Designing an antibody Fv against ribosomal protein eS24

How can an antibody grip a surface that mixes charged lysines, greasy side chains and exposed strand backbone? Each calls for a different chemical partner, and all lie close together at this site on small ribosomal subunit protein eS24 from the Asgard group.

Target: MKIKVVEKKTNVLLDRLEVSFIVESEKETPKRLEVRSKLAALINYDENLVIIKGIHQETGNRKSKGMAHAYKTVDNLKHVEPEYLIKRNTPKAPKEKE

Starting Fv: VH: QVQLQESGPGLVKPSETLSLTCTVSGFSIRNNKLHWVRQAPGKGLEWLGVINYEEVEEYNTPFTSRLTISVDTSKNQFSLKLSSVTAADTAVYYCARLSKKEGPHWGQGTLVTVSS VL: EIVLTQSPDFQSVTPKEKVTITCRASQSVDSKLHWYQQKPDQSPKLLIKHVSTLESGIPSRFSGSGSGTDFTLTINSLEAEDAATYYCQQDYGGSVTFGQGTKLEIK

Here is the predicted structure of the unmutated complex.
Amino acid sequence: MKIKVVEKKTNVLLDRLEVSFIVESEKETPKRLEVRSKLAALINYDENLVIIKGIHQETGNRKSKGMAHAYKTVDNLKHVEPEYLIKRNTPKAPKEKE
Amino acid sequence: QVQLQESGPGLVKPSETLSLTCTVSGFSIRNNKLHWVRQAPGKGLEWLGVINYEEVEEYNTPFTSRLTISVDTSKNQFSLKLSSVTAADTAVYYCARLSKKEGPHWGQGTLVTVSS
Amino acid sequence: EIVLTQSPDFQSVTPKEKVTITCRASQSVDSKLHWYQQKPDQSPKLLIKHVSTLESGIPSRFSGSGSGTDFTLTINSLEAEDAATYYCQQDYGGSVTFGQGTKLEIK
């Protein structure tokens, strides 16, 4: 899996960084949480502060276009992002208890 | 001890591909990003791009069509390829870790001249 | 894209005088603004990180200030060894740009 950051914009009203990227994957659809972790490291953010909004595969090639949002604080992230996106960007806990 | 060392041909013909290698020692390339920066003679510093161990990459906008940065983890090496070079690509090329948290480290730089 | 514009491009200065170099960003870079010194035939050397924090081993005559888009490097009592070119650098969001540089010479 190869990720290329294409563009970054500061959204002053929402106090967040908006990142456009391309993902190249040979055989598998890019996994959201894997992309989130790798992208966060490049842009110097903790992955807890990064939300992958979406990843959309382009027809006829192995490239997907994506958008991410990065925040300075978890409080601002939770205030701005809808809960369904927060859930999609949270690793699932095992269903079974100890 | 942290060391970064650029290597490659010092002379490249116009229209060909400039290729450089950065050999890294004294720190783990895991969780680190390596940058390429160049400086034309008598000019300022120009950022070319960055790649990390996980092959997440970003290029400075003017170079997006000509520049490829790559990593070889088995050799602790980073590489730069710049295609279709002209005299304007004559510069000293640096590889660098620019982290302010771990402290920045620059290679000594290597001059690449583009000339017939 | 974030552009950094330094002022002045060149300055000739008497030893022991105060030197001020400015850097203006085309948009806010928060505290992600740093200063480098480069002497001829050498790699750049970090002086100040995050606007105002001196890097280890850097003399206290160097200081940095500013916020938002306007930043300043100050050398309070210039020494002969400070003759060099100075660059501001930003890394907001992981992208890097440098100012065009300010060359200082000793009279």

All structures and binding effects here are computed estimates, with no experimental test behind them. Antibody residues are marked VH or VL and numbered sequentially along each chain; residues without a chain label belong to the target.

Initially, CDR-H2 pairs its backbone with the target strand at I3 and V5 and reaches helix residues K38 and L42, while VL meets K8, T10 and K72. Each candidate is made from, and compared with, the best design so far, called the parent.

1. Problem: VL S95 in CDR-L3 hydrogen-bonds to K8. What does VL S95K do? Solution: Predicted binding is reduced, and the parent stays. No reliable bound arrangement emerges, but replacing a small hydroxyl group with a positive charge probably repels K8.

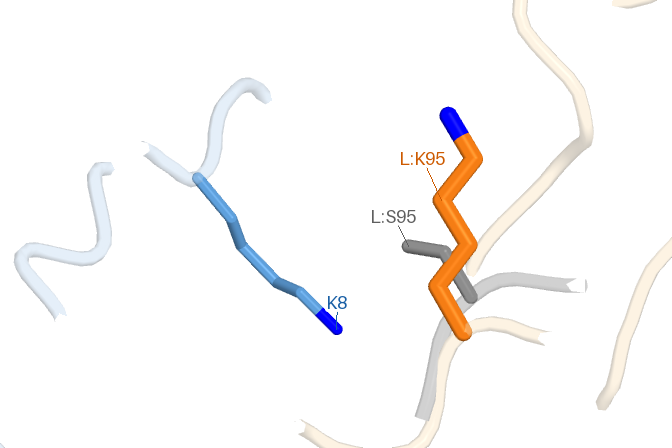
VL S95K beside target K8, with the old side chain gray, the new one orange and target residues blue. Each close-up shows one of several predicted models, with close polar atoms joined by dashes; the description keeps to bonds found in a majority of the models.

2. Problem: VH E57 in CDR-H2 lies against K2 and K4, forms a salt bridge with K2, and shares backbone hydrogen bonds with I3 and V5. How does VH E57P fare? Solution: It is a far poorer predicted binder and is dropped. Its placement is uncertain, but proline has no backbone NH and likely breaks the strand pairing.

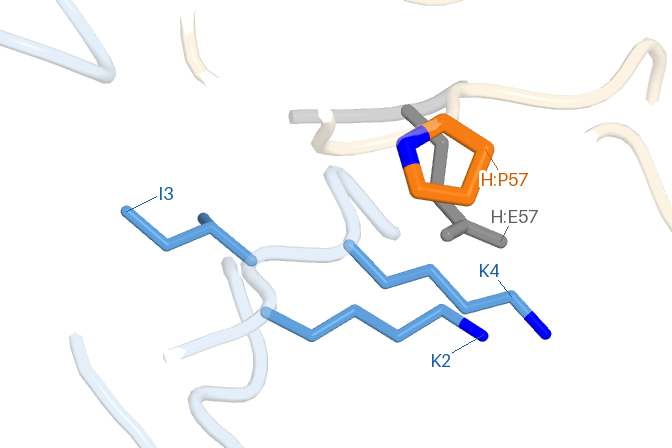
VH E57P overlaid on the parent's pose, with target K2, I3 and K4.

3. Problem: In CDR-H2, VH E54 forms a salt bridge with K38 and VH Y59 rests on K4; in CDR-L3, VL Y92 grazes T10, L17 and Y45. What follows from VH E54D, VH Y59S and VL Y92L? Solution: Predicted binding is improved, making this the parent. VH D54 still touches K38, VH S59 brushes K4 and V5, and VL L92 has no lasting contact. Salt bridges to K38 and K2 disappear, while VH N52 settles against L42, VH E55 against K2 and VH E58 against K8. Smaller side chains may let CDR-H2 seat better, though no single change can be credited.

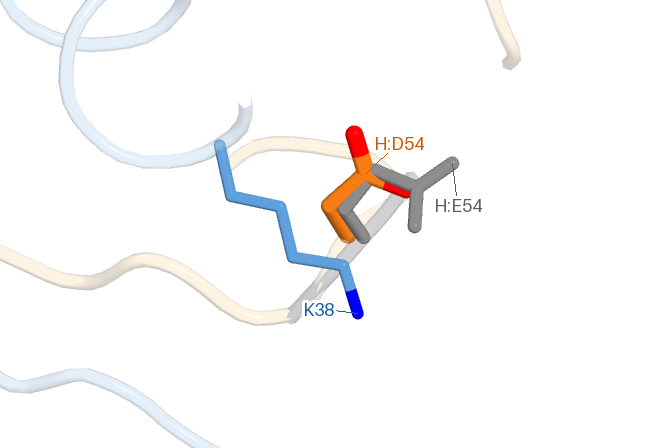
VH E54D beside target K38.

4. Problem: VH V50 touches L42, VH S59 brushes K4 and V5, and VL G94 skims K8, L42, I43 and N44. What happens with VH V50D, VH S59W and VL G94F? Solution: The modelled interaction gets much weaker, so the parent stands. With no dependable structure, a charge buried against L42 and crowding by the new rings are only plausible causes.

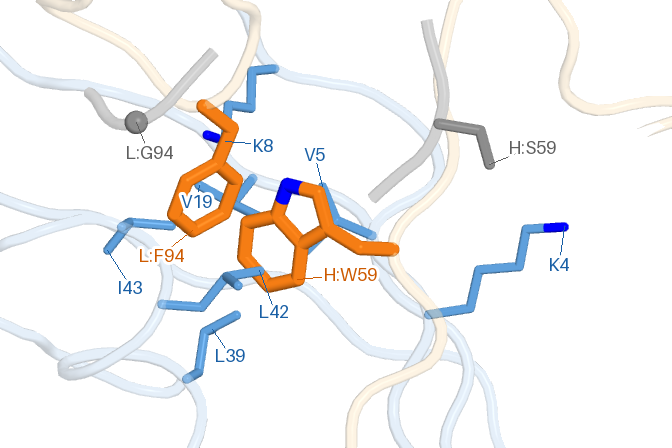
VL G94F and VH S59W overlaid on the parent's pose, near target K4, V5, K8, L42 and I43.

5. Problem: VH E58 lies against V5 and K8 and pairs with the charge of K8. What is the effect of VH E58Y? Solution: This poorer predicted binder is set aside. Tyrosine touches the same residues, and the VL L92 backbone gains a hydrogen bond to K8, but these apparently cannot replace the salt bridge.

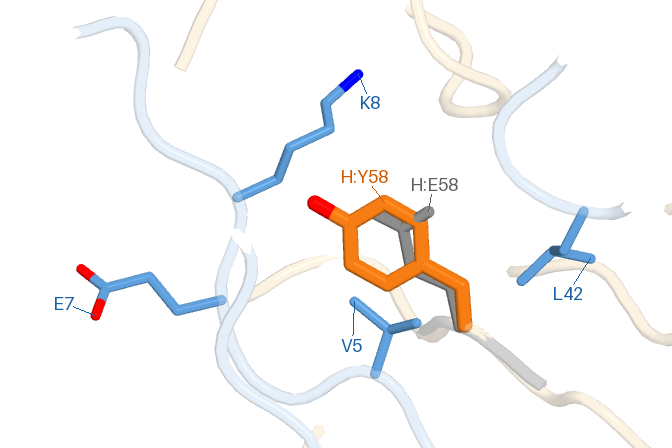
VH E58Y among target V5, E7, K8 and L42.

6. Problem: VH D54 touches K38, VH S59 grazes K4 and V5, and VL V51 in CDR-L2 has no steady partner. How do VH D54E, VH S59Y and VL V51A perform? Solution: Predicted binding is reduced, and none is kept. VH E54 meets K38 without a salt bridge, VH Y59 returns to K4, and VL A51 stays unengaged. Contacts of VH N52 with L42 and VH E58 with K8 loosen, and the VH T64 backbone loses a hydrogen bond to K4. The restored bulk may unseat the loop.

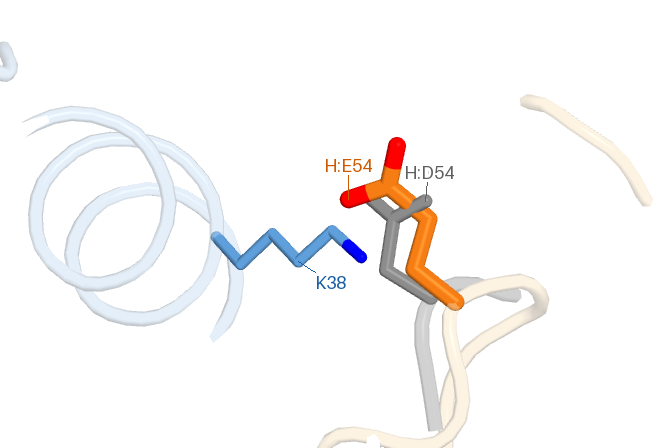
VH D54E beside target K38.

7. Problem: Neither VH E102 in CDR-H3 nor VL L92 consistently touches the target. What comes of VH E102L with VL L92F? Solution: The modelled interaction gets weaker, leaving the parent in place. VH L102 remains unengaged and VL F92 only grazes T10, so the contacts do not explain the loss.

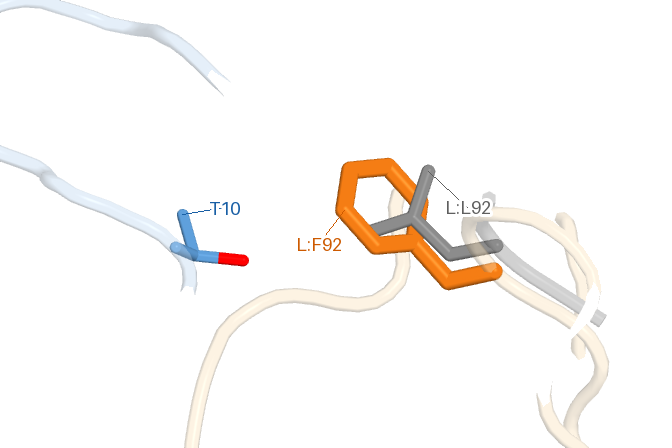
VL L92F beside target T10.

8. Problem: VH N52 in CDR-H2 rests on L42, VH S59 brushes K4 and V5, and VL K32 in CDR-L1 lacks a steady contact. What do VH N52D, VH S59Y and VL K32N yield? Solution: The result is a poorer predicted binder, which is discarded. VH D52 scarcely reaches L42, VH Y59 leans on K4, and VL N32 finds no partner. VH E58 packs less closely with K8, and the backbones of VH T64 and VH L67 lose hydrogen bonds to K4. Charge beside L42 or the returning tyrosine could be responsible.

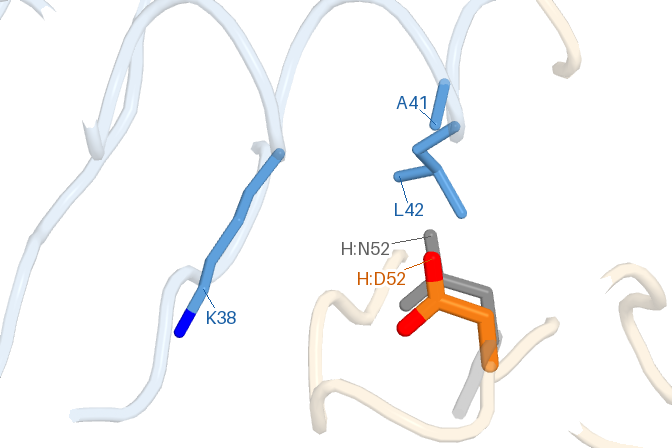
VH N52D near target K38, A41 and L42.

9. Problem: VH V56 nestles among I3, K38 and L42, the VL G93 backbone hydrogen-bonds to K8, and VL G94 skims K8, L42, I43 and N44. What about VH V56L, VL G93Y and VL G94D? Solution: Predicted binding is greatly reduced, and the parent remains. The bound geometry is uncertain; added bulk or lost glycine flexibility may spoil the fit.

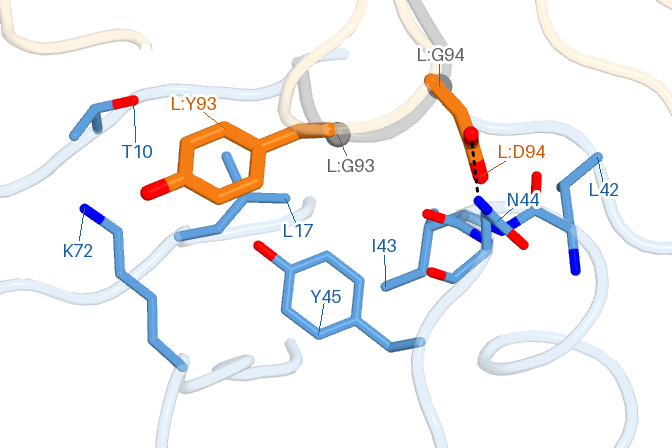
VL G93Y and VL G94D near target T10, L17, L42, I43, N44, Y45 and K72.

10. Problem: VH N32 in CDR-H1 has no stable contact, while VL G93 holds K8 through its backbone. What results from VH N32D and VL G93A? Solution: The modelled interaction gets stronger, and both changes carry forward. VL A93 keeps the hydrogen bond and VH D32 stays unengaged. Packing of VH N52 with L42 and VH E58 with K8 fades, as does the VH L67 bond to K4, so the contacts offer little explanation. Alanine might stiffen CDR-L3, or extra negative charge might suit this lysine-rich site.

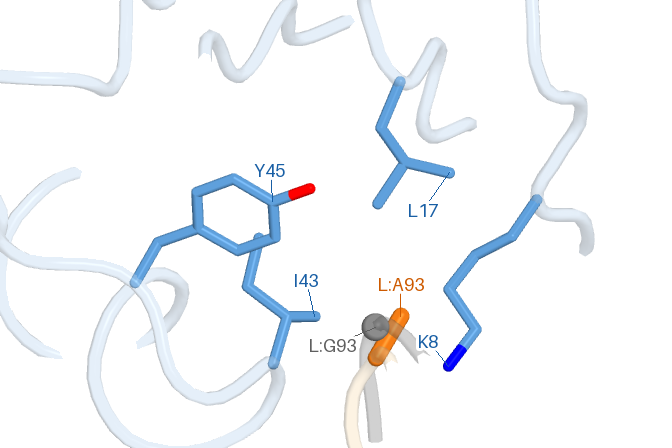
VL G93A among target K8, L17, I43 and Y45.

11. Problem: VH V50 touches L42, VH D54 touches K38, and VH E58 meets V5 and forms a salt bridge with K8. How do VH V50Y, VH D54L and VH E58L fare? Solution: They give a much poorer predicted binder and are dropped. No trustworthy complex emerges, but removing acids near lysines and crowding L42 are both possible causes.

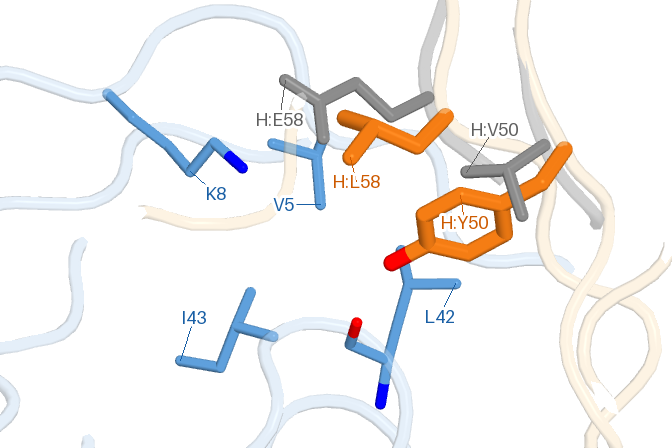
VH E58L and VH V50Y overlaid on the parent's pose, with target V5, K8, L42 and I43.

12. Problem: VH N52 now only brushes K38 and L42. What does VH N52W do? Solution: The modelled interaction gets far weaker, so the parent stays. Tryptophan lands on A41 instead, suggesting that its ring is too large for the space beside L42.

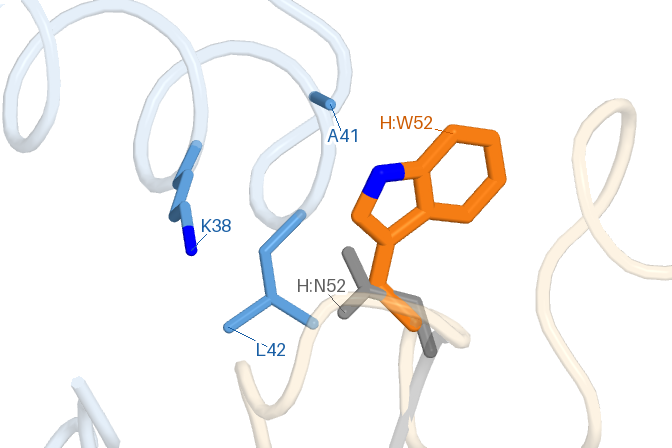
VH N52W near target K38, A41 and L42.

13. Problem: Given the same light contacts with K38 and L42, what does VH N52T do? Solution: This is a better predicted binder and becomes the parent. Threonine sits against L42. Its methyl group probably offers leucine a compact nonpolar partner, which asparagine and aspartate lack and tryptophan is too bulky to supply.

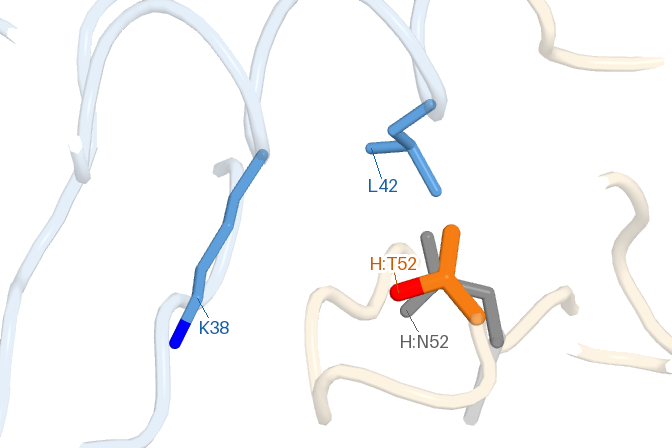
VH N52T near target K38 and L42.

14. Problem: VH K101 in CDR-H3, VL L33 in CDR-L1 and VL L92 all lack steady contacts. What follows from VH K101D, VL L33F and VL L92E? Solution: Predicted binding is essentially unchanged, and the parent is retained. Only VL E92 reaches the target, grazing Y45 and K72, which suggests that these positions are peripheral.

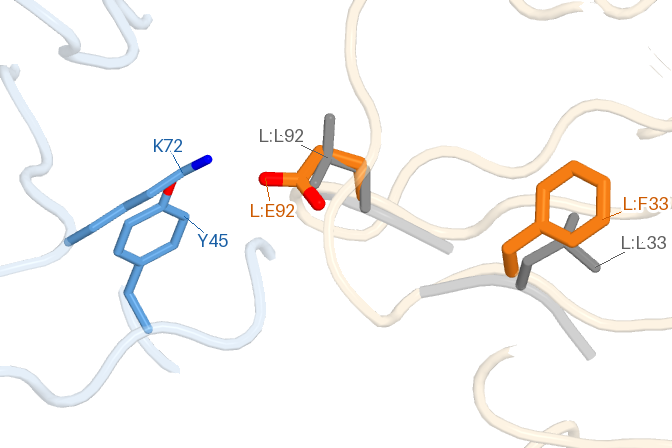
VL L92E and VL L33F with target Y45 and K72.

15. Problem: VH V56 contacts I3, K38 and L42, VL D30 in CDR-L1 forms a salt bridge with K72, and VL A93 hydrogen-bonds to K8 and now touches L17. What comes of VH V56F, VL D30Y and VL A93L? Solution: Predicted binding is sharply reduced, and none is kept. VH F56 additionally reaches M1, V35 and L39, and VL L93 reaches Y45. VH D54 gains a salt bridge with K38, and the VH T64 backbone bonds to K4. However, VL Y30 meets K72 without pairing charges, and VH V50 and VH T52 lose their packing with L42. Phenylalanine may wedge the loop off that leucine, although the lost salt bridge could also matter.

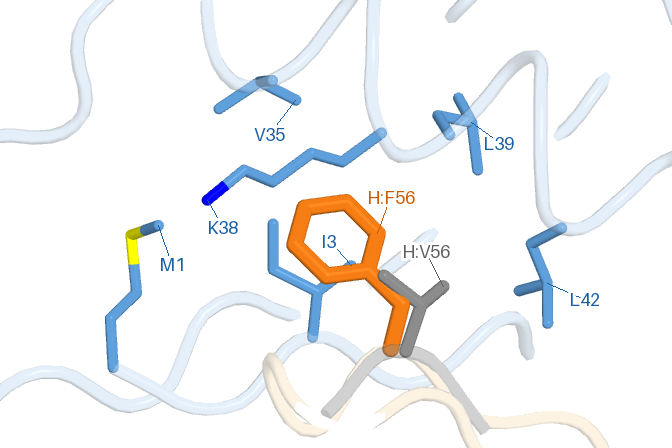
VH V56F among target M1, I3, V35, K38, L39 and L42.

16. Problem: VL D30 pairs with K72, and VL A93 contacts K8 and L17. How do VL D30E and VL A93I perform? Solution: The modelled interaction stays about the same, and the parent is kept. The salt bridge, backbone hydrogen bond and L17 contact survive. VL I93 adds packing against K8 while VH V50 loses it against L42, perhaps an even trade.

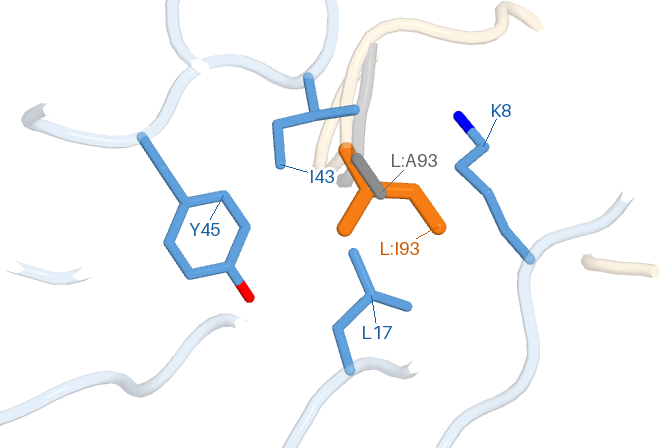
VL A93I among target K8, L17, I43 and Y45.

The best design overall is candidate 13, a far better predicted binder than the start, with a confidently modelled interface. It carries N32D, N52T, E54D and Y59S in VH, and Y92L and G93A in VL.

Final Fv: VH: QVQLQESGPGLVKPSETLSLTCTVSGFSIRNDKLHWVRQAPGKGLEWLGVITYDEVEESNTPFTSRLTISVDTSKNQFSLKLSSVTAADTAVYYCARLSKKEGPHWGQGTLVTVSS VL: EIVLTQSPDFQSVTPKEKVTITCRASQSVDSKLHWYQQKPDQSPKLLIKHVSTLESGIPSRFSGSGSGTDFTLTINSLEAEDAATYYCQQDLAGSVTFGQGTKLEIK

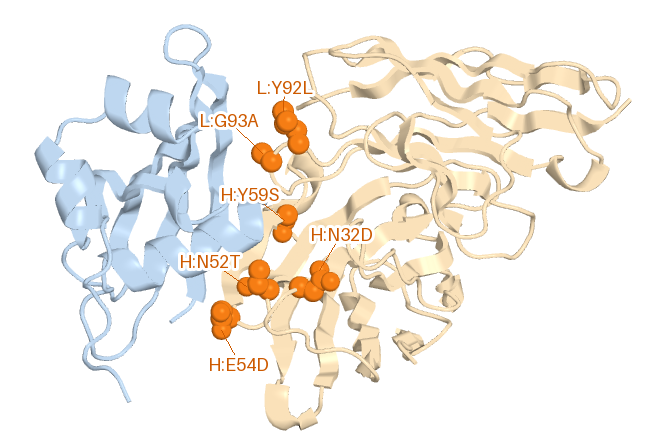
The final complex, with the target pale blue, the binder pale orange and side chains that differ from the start as orange spheres.

For this target, the predictions favor a CDR-H2 whose backbone pairs with I3 and V5 through VH E55 and VH E57. They favor compact side chains around L42, namely valine at VH 50 and 56 and threonine at VH 52, with VH K33 hydrogen-bonding to the L42 backbone and to N44. Acids at VH 58 and VL 30 answer K8 and K72, while VL S95 and the VL A93 backbone also hold K8. Short residues at VH 54 and 59 are favored too, though only on evidence from combined changes. The things to avoid are proline in the paired strand, positive charge beside K8, loss of the K8 salt bridge, and large rings around L42, even when they appear to add contacts.